# A minibinder against dTDP-4-dehydrorhamnose 3,5-epimerase

We begin with a helical minibinder of 91 residues, seated against the loops, strands and a short helix of bacterial dTDP-4-dehydrorhamnose 3,5-epimerase.

Starting design: MNRRIMQKMNLEQKIELTEKLLKRLKRDKDDVPKEHIEDVAEYLQNLKDMKTMTKEERIEAFFVDGVGHQFFHVVMIMNKYGLTVEELLAE

Target: MKMSKKYEKLVFGFPAEYNQLVAMGDDPGFILSPQAYFRGASQIPGSKYNVGFQIFVKPFFIDRIPHRHSVDEYLVFMGGTFPNLFDFDAEIEFTIGKIGTDAEVFHITQPTVIRIPAGVYHCPLNFKRVDKPIFFQAGLMQDMFSSTYDTEDGGQKELWYNGPLPCKLNPEKKCDSCRSCIERDWK

Predicted structure:
Amino acid sequence: MKMSKKYEKLVFGFPAEYNQLVAMGDDPGFILSPQAYFRGASQIPGSKYNVGFQIFVKPFFIDRIPHRHSVDEYLVFMGGTFPNLFDFDAEIEFTIGKIGTDAEVFHITQPTVIRIPAGVYHCPLNFKRVDKPIFFQAGLMQDMFSSTYDTEDGGQKELWYNGPLPCKLNPEKKCDSCRSCIERDWK
Amino acid sequence: MNRRIMQKMNLEQKIELTEKLLKRLKRDKDDVPKEHIEDVAEYLQNLKDMKTMTKEERIEAFFVDGVGHQFFHVVMIMNKYGLTVEELLAE
Repeated sequence: MKMSKKYEKLVFGFPAEYNQLVAMGDDPGFILSPQAYFRGASQIPGSKYNVGFQIFVKPFFIDRIPHRHSVDEYLVFMGGTFPNLFDFDAEIEFTIGKIGTDAEVFHITQPTVIRIPAGVYHCPLNFKRVDKPIFFQAGLMQDMFSSTYDTEDGGQKELWYNGPLPCKLNPEKKCDSCRSCIERDWK
Repeated sequence: MNRRIMQKMNLEQKIELTEKLLKRLKRDKDDVPKEHIEDVAEYLQNLKDMKTMTKEERIEAFFVDGVGHQFFHVVMIMNKYGLTVEELLAE
């Protein structure tokens, strides 16, 4: 058997990922394919971070449904035109806060980073004008990715997007999303 | 593995797989939270509705109605219960 490097599990090579609309013949082309995603602990054990990398090339009203996360999120908007990261010619509107309560709309016309604290509602995100490509990152400070949405009946729904991780309270089983570890660890 | 295989599926293939997934989860309903069965059923219905949509309507369903996010949630459900694309399609 060939011996592996000591730190092999800490190094992850991004695969090219294509949005689902490509396979369905419906790709509108406002985000370039392929994209890149680091999905956190399912790819590098012990990670407390996940991130997506996308290049927007046309206007599109994306992430129209307001939602929130259980951890901080950082959004980064940079120029995507070689060779200057500050070559930026776009107008993006982003909502922070809960619509109908405390929401504020921010107009992004230059390279910008946004911190969204845990629990804070955000979106819609609207790329109103994209005259030059925008390099976009969305990163969450957690080992699993989830979003919580309001439902029409006054309740909430949580969707989890990363693969299962070992349960923090019982490492021999995979996470079942019961959230008992969250209650114990944050008290 | 499941995500990369499923990302390459067209609408009809996604419907077939999701129907088999839903059937498997309902068979094992005492061991599967009701909300996961409901989540898969909702995704399946949205996929079926897309069969009669225009291209622009399908794009809107993907981003406005959240079908794109539901996909990743369904992949997570499959992985949670140790179900593979190959296993489900073999039935």

All the structures and binding effects that follow were computed, and none was measured.

The binder's fourth helix laid Ile59, Phe62 and Phe63 on a hydrophobic patch around target Leu21 and Phe60. Its fifth helix ran past target Tyr161, its second leaned on target Met24, and its first and third formed salt bridges with target Glu17 and Lys157. Each trial edited the baseline, meaning the best binder up to that point.

## The target's short helix and the flanks

The first trial was Asn10→Leu/Phe62→Leu. Asn10 had grazed target Ala23 and Met24, while Phe62 rested on target Gln20 and Leu21. The variant's predicted affinity sank below the baseline. No reliable pose emerged, so contacts could not explain the loss.

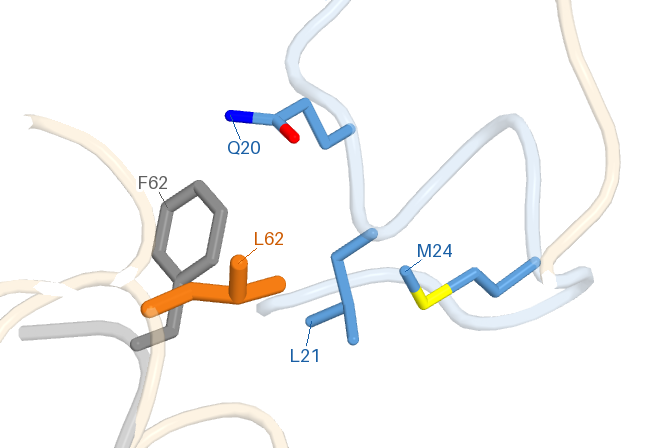
Phe62→Leu, with the old side chain gray, the new one orange, and target Gln20, Leu21 and Met24 blue. The close-ups each come from a single predicted structure, whose polar contacts are dashed; some don't hold up in repeat predictions, and the text doesn't count them.

Next came Lys8→Trp/His73→Met. Lys8 had brushed target Ala23, and His73 lay against target Leu159 while hydrogen-bonding to the backbone of target Trp160. This variant was predicted to bind about as well as the baseline. Trp8 reached target Tyr18, but Met73 found no lasting partner, so a gain may have offset a loss.

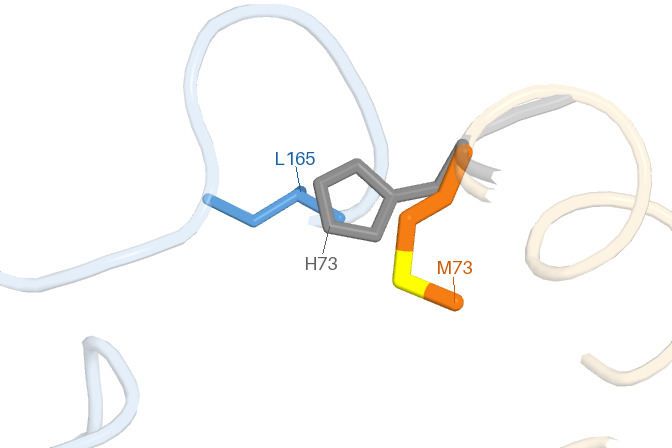
His73→Met near target Leu165, with the old binder laid onto the new pose.

Phe71→His/Met76→Gly replaced residues that sat against target Gln20 and Asn162, respectively. The computed effect was roughly neutral. His71 still covered target Gln20, and Gly76 only skimmed target Gly163. New contacts from binder Gln7 and Phe62 perhaps made up for the missing methionine.

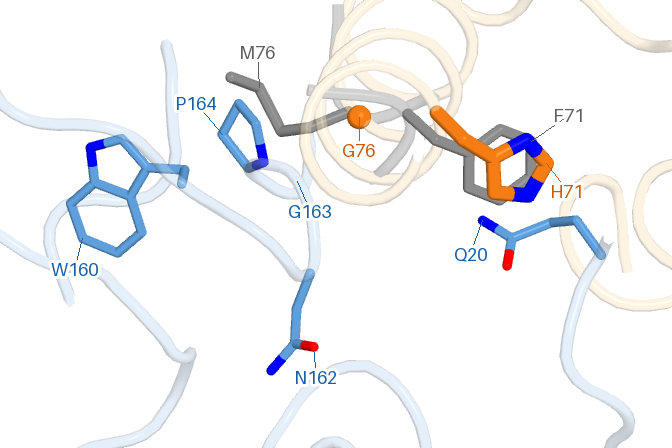
Phe71→His/Met76→Gly with target Gln20, Trp160, Asn162, Gly163 and Pro164.

Before Gln7→Arg/Glu60→Asp, Gln7 had only light contact around target Glu17, as did Glu60 with target Arg64. Following these edits, the binder was expected to hold about as tightly as before. Both new residues formed salt bridges with those partners, but exposed charges must shed water to pair, which may have cancelled the benefit. The starting design remained the baseline.

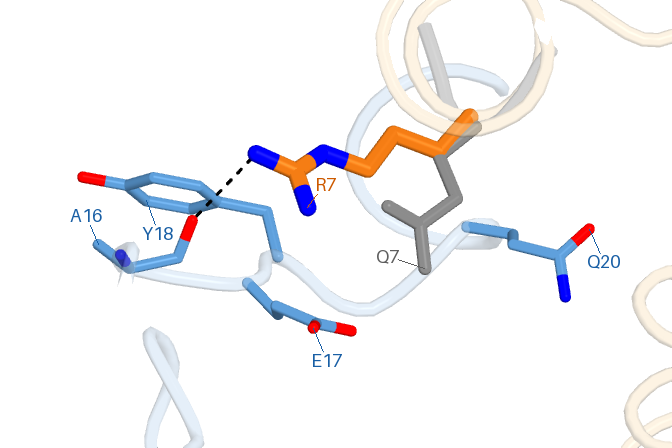
Gln7→Arg with target Ala16, Glu17, Tyr18 and Gln20.

## The hydrophobic patch

Now consider Arg4→Gln/Ile59→Leu. Arg4 had no regular partner, whereas Ile59 nestled among target Leu21, Pro28 and Phe60. Modelled binding strengthened, and both edits entered the baseline. Leu59 kept the same neighbours, Gln4 settled on target Pro15, and binder Gln7 gained a hydrogen bond to the backbone of target Tyr18. The first helix may have seated better, though neither edit was tested alone.

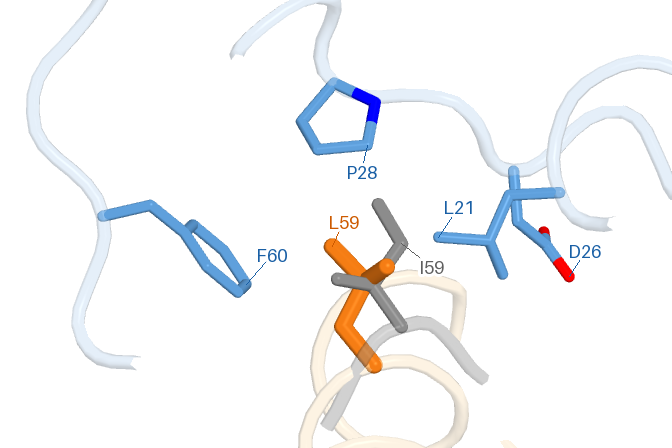
Ile59→Leu with target Leu21, Asp26, Pro28 and Phe60.

Phe62→Trp enlarged the ring lying on target Gln20 and Leu21. Predicted affinity fell below the baseline. Trp62 also reached target Met24, but the binder's first helix lost contacts with target Glu17 and Tyr18. The extra bulk apparently came at a cost elsewhere.

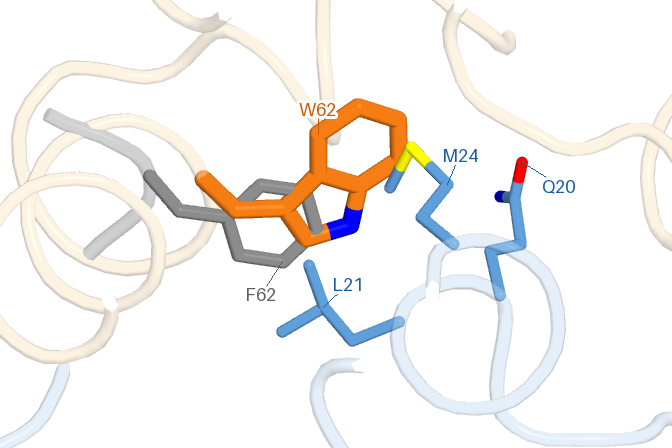
Phe62→Trp with target Gln20, Leu21 and Met24.

Phe62→Gln/Phe63→Tyr changed that same ring and its neighbour, which had covered target Leu21, Phe30, Phe60 and Ile62. Next to the baseline, the variant was predicted to bind worse. Tyr63 hydrogen-bonded to target Asn19 but left Phe30, and Gln62 kept only target Leu21. The new bond probably did not repay the lost packing.

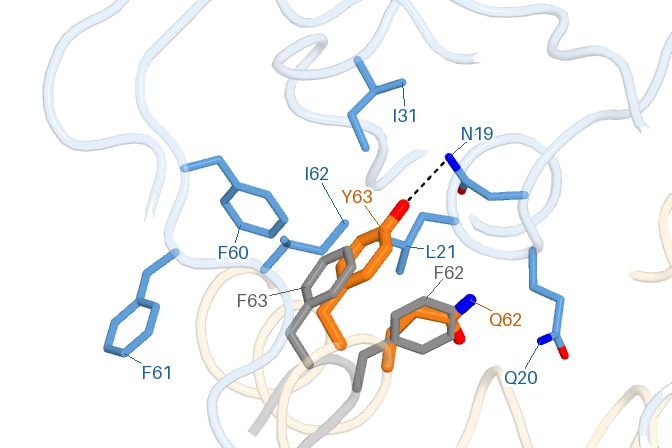
Phe62→Gln/Phe63→Tyr with target residues including Asn19, Gln20, Leu21, Phe60 and Ile62.

## The charged rim and the centre

In the trial of Arg3→Tyr/Glu42→Arg, both old residues had made salt bridges, Arg3 with target Glu17 and Glu42 with target Lys157. The computed effect was unfavorable. Tyr3 hydrogen-bonded to target Glu17, while Arg42 put a positive charge beside the target lysine. Lost charge pairing and added repulsion were plausible causes.

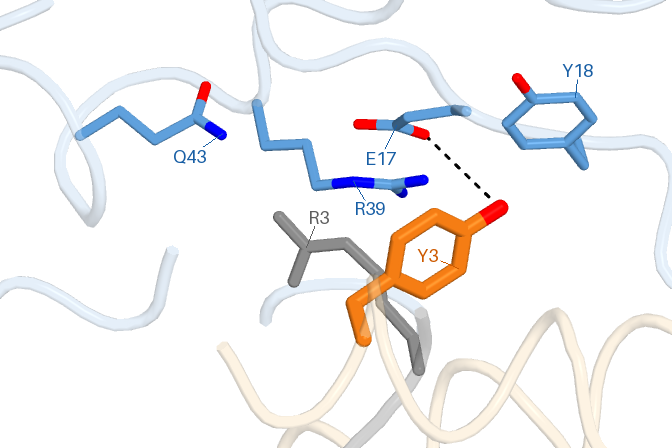
Arg3→Tyr with target Glu17, Tyr18, Arg39 and Gln43.

Leu59→Met/His73→Phe altered the leucine on the hydrophobic patch and the histidine against target Leu159 and Trp160. Afterward, the binder was expected to hold far less tightly. It could not be placed with any certainty. Phenylalanine cannot make histidine's hydrogen bond, but neither could the methionine tolerated there earlier, so that alone seemed an insufficient explanation.

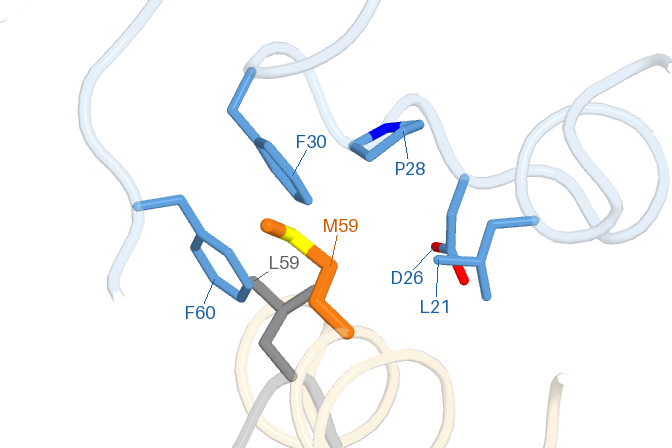
Leu59→Met with target Leu21, Asp26, Pro28, Phe30 and Phe60.

## Around target Gln20 and Tyr161

Lys14→Asn/Phe71→Val shortened two side chains that lay against target Gln20, with Lys14 also reaching target Met24. With these edits applied, modelled binding weakened. Both new residues still met target Gln20, but Asn14 missed target Met24 and binder Leu59 slipped off target Leu21. This suggested a looser fit along the target's helix.

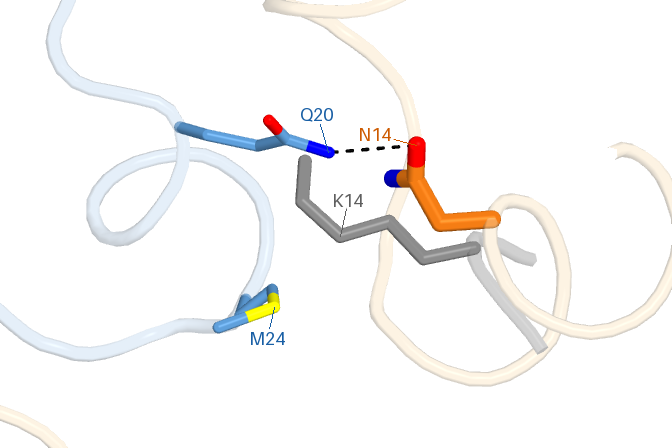
Lys14→Asn with target Gln20 and Met24.

Phe72→Gln changed only the ring resting on target Tyr161. Predicted affinity rose above the baseline, and the edit was carried forward. Gln72 stayed on the tyrosine, and hydrogen bonds appeared from binder Asp31 and Lys80 to target Lys168 and Pro166, although binder Arg3 lost its salt bridge. This site may suit a polar side chain that can still pack.

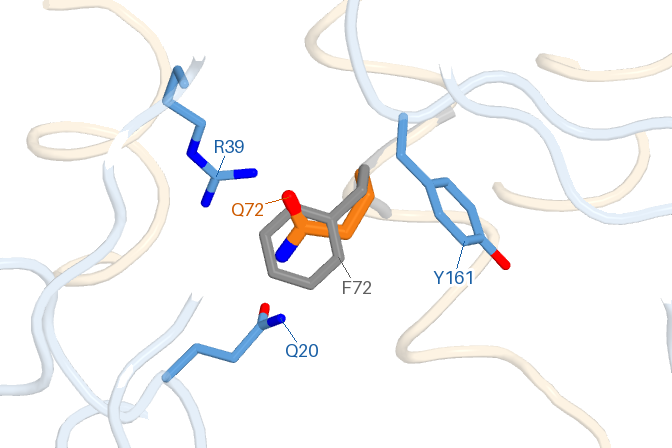
Phe72→Gln with target Gln20, Arg39 and Tyr161.

Then came Asp39→Gly/Phe62→Glu. Asp39 had paired with target Lys157, and Phe62 still lay on target Gln20 and Leu21. The variant was predicted to bind better and became the baseline. The pose shifted, leaving Gly39 without a steady partner, while Glu62 kept the ring's neighbours and hydrogen-bonded to both the backbone and side chain of target Gln20. Those bonds, absent with glutamine earlier, may have helped, but the credit belonged to the pair of edits.

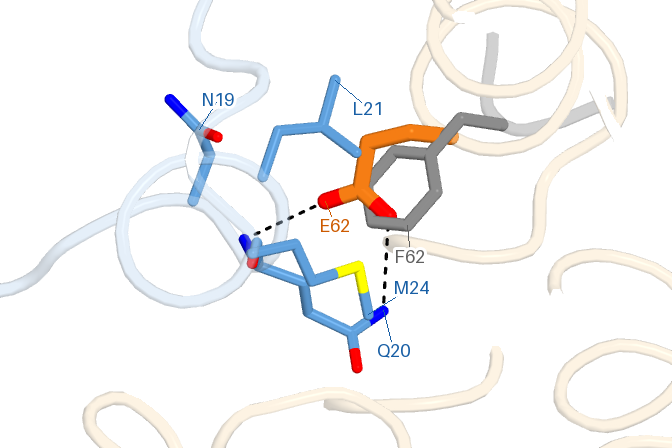
Phe62→Glu with target Asn19, Gln20, Leu21 and Met24.

Leu59→Ile/Lys80→Ala followed. By then Leu59 touched target Pro28, Phe30 and Phe60, and Lys80 bonded to the backbone of target Pro166. The computed effect was favorable, and both edits were kept. The binder shifted again, with Ile59 regaining target Leu21, Ala80 making no steady contact, and Gln72 reaching target Arg39. Since opposite swaps at position 59 each accompanied a gain, the surrounding pose or the companion edits may have mattered more than the choice of isomer.

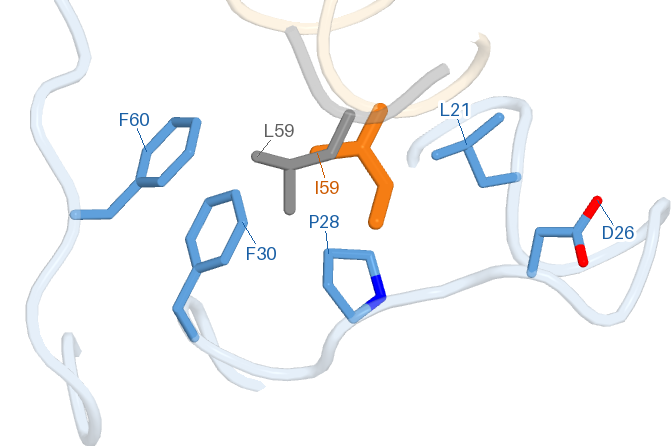
Leu59→Ile with target Leu21, Asp26, Pro28, Phe30 and Phe60.

## The binder's first helix, adjoining loop and fifth helix

Before Gln4→Arg/Gln7→Lys, Gln4 sat on target Pro15, and Gln7 hydrogen-bonded to the backbone of target Ala16 and Tyr18. The edited binder was expected to hold far less tightly than the baseline. There was no dependable pose to inspect, but longer, charged side chains may have fitted this target loop poorly.

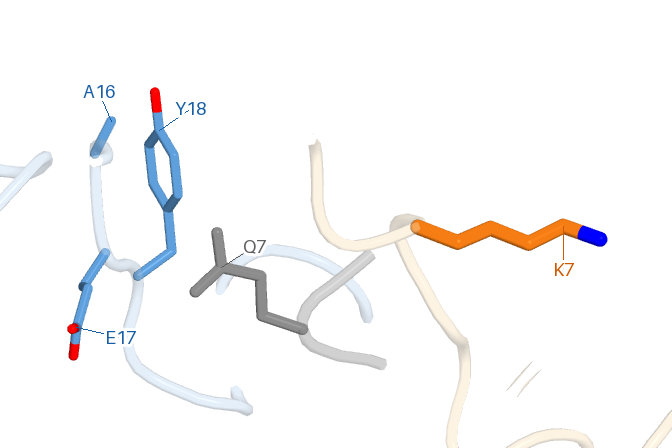
Gln7→Lys with target Ala16, Glu17 and Tyr18, the variant laid onto the earlier design's pose.

Met9→Trp/Asn79→Lys replaced a methionine that grazed target Ala23 and an asparagine with no consistent contact. Modelled binding weakened sharply. The new residues hardly met the target, yet the pose moved and binder Arg3 lost its packing against target Glu17 and Arg39. The harm was probably indirect.

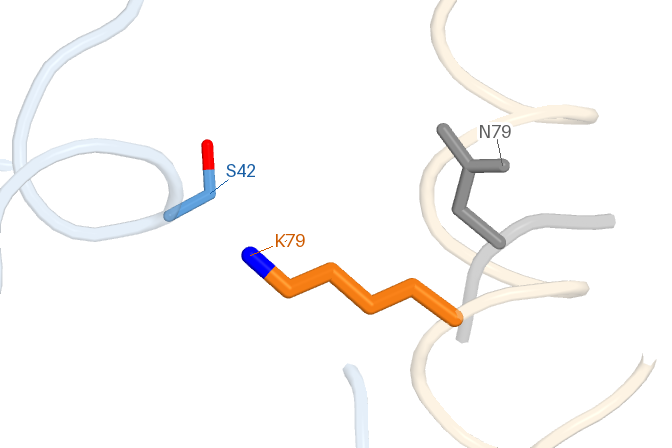
Asn79→Lys with target Ser42.

With Asn10→Arg/Phe71→Arg, the old residues had brushed target Ala23 and covered target Gln20, respectively. Predicted affinity dropped far below the baseline. The arginines kept those neighbours, but the binder shifted, and its Tyr43, Glu62 and Val67 each lost an interaction with target Gln20. Disturbing that cluster was a likely cause.

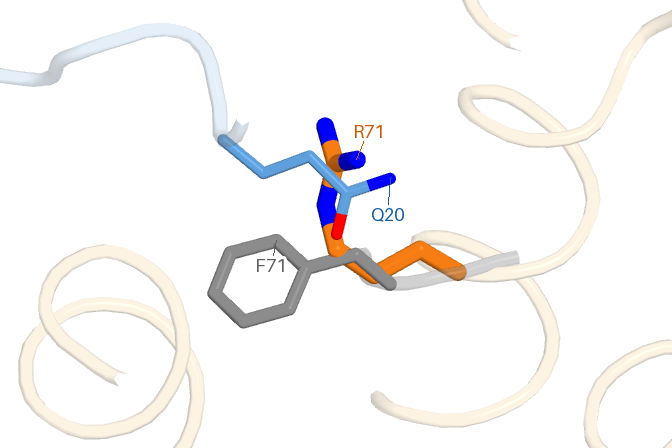
Phe71→Arg with target Gln20.

Gln4→Asn/Met9→Asn changed the glutamine on target Pro15 and the methionine near target Ala23. Next to the baseline, this variant was predicted to bind far worse. Its position on the target was too uncertain to reveal why.

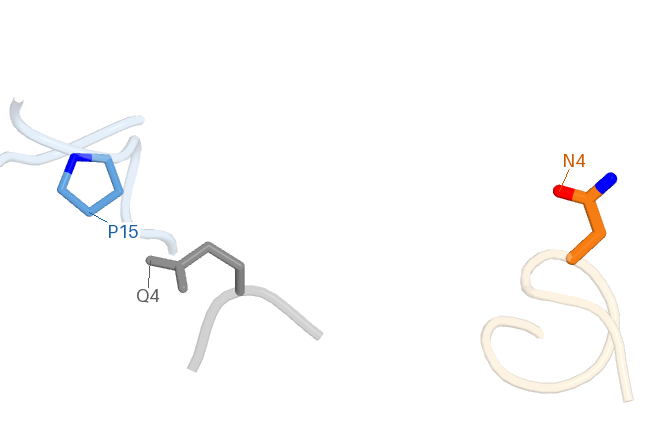
Gln4→Asn with target Pro15, the variant laid onto the earlier design's pose.

## The whole interface

The best design of the series came from the Leu59→Ile/Lys80→Ala trial. It differed from the start by Arg4→Gln/Asp39→Gly/Phe62→Glu/Phe72→Gln/Lys80→Ala, with position 59 back at isoleucine. It was predicted to bind far better than the start, through a well-defined interface.

Final design: MNRQIMQKMNLEQKIELTEKLLKRLKRDKDDVPKEHIEGVAEYLQNLKDMKTMTKEERIEAEFVDGVGHQFQHVVMIMNAYGLTVEELLAE

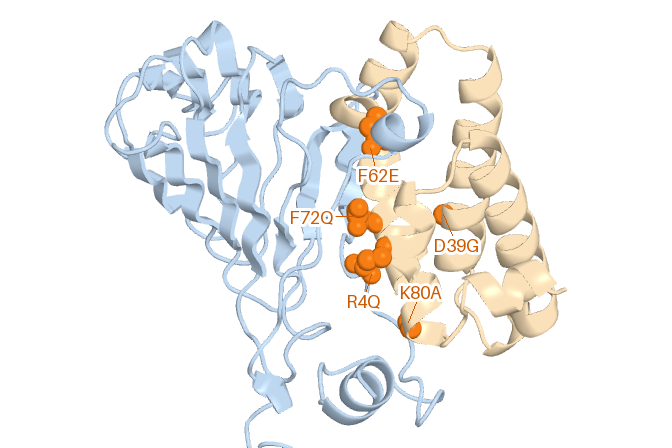
The final complex, with the target pale blue, the binder pale orange, and side chains that differ from the start as orange spheres.

So what did this target want? The predictions favored a branched aliphatic residue at binder position 59 and phenylalanine at 63, covering the patch around target Leu21 and Phe60. Beside that patch, they favored surrounding target Gln20 with hydrogen bonds from binder Glu62, Tyr43 and the Val67 backbone, along with packing from binder Lys14 and a ring at 71. Glutamine suited binder positions 4 and 7, along the target loop from Pro15 to Tyr18, and also 72, the only place where a gain was traced to a single edit. At the rim, binder Arg3, Arg58 and Glu60 paired with target Glu17, Asp26 and Arg64.

The predictions argued against tryptophan at binder position 62. More tentatively, since these edits came in pairs, they argued against positive charge facing target Lys157, valine or arginine at binder position 71, and changes to the binder's loop at 9 and 10, however lightly it touched the target.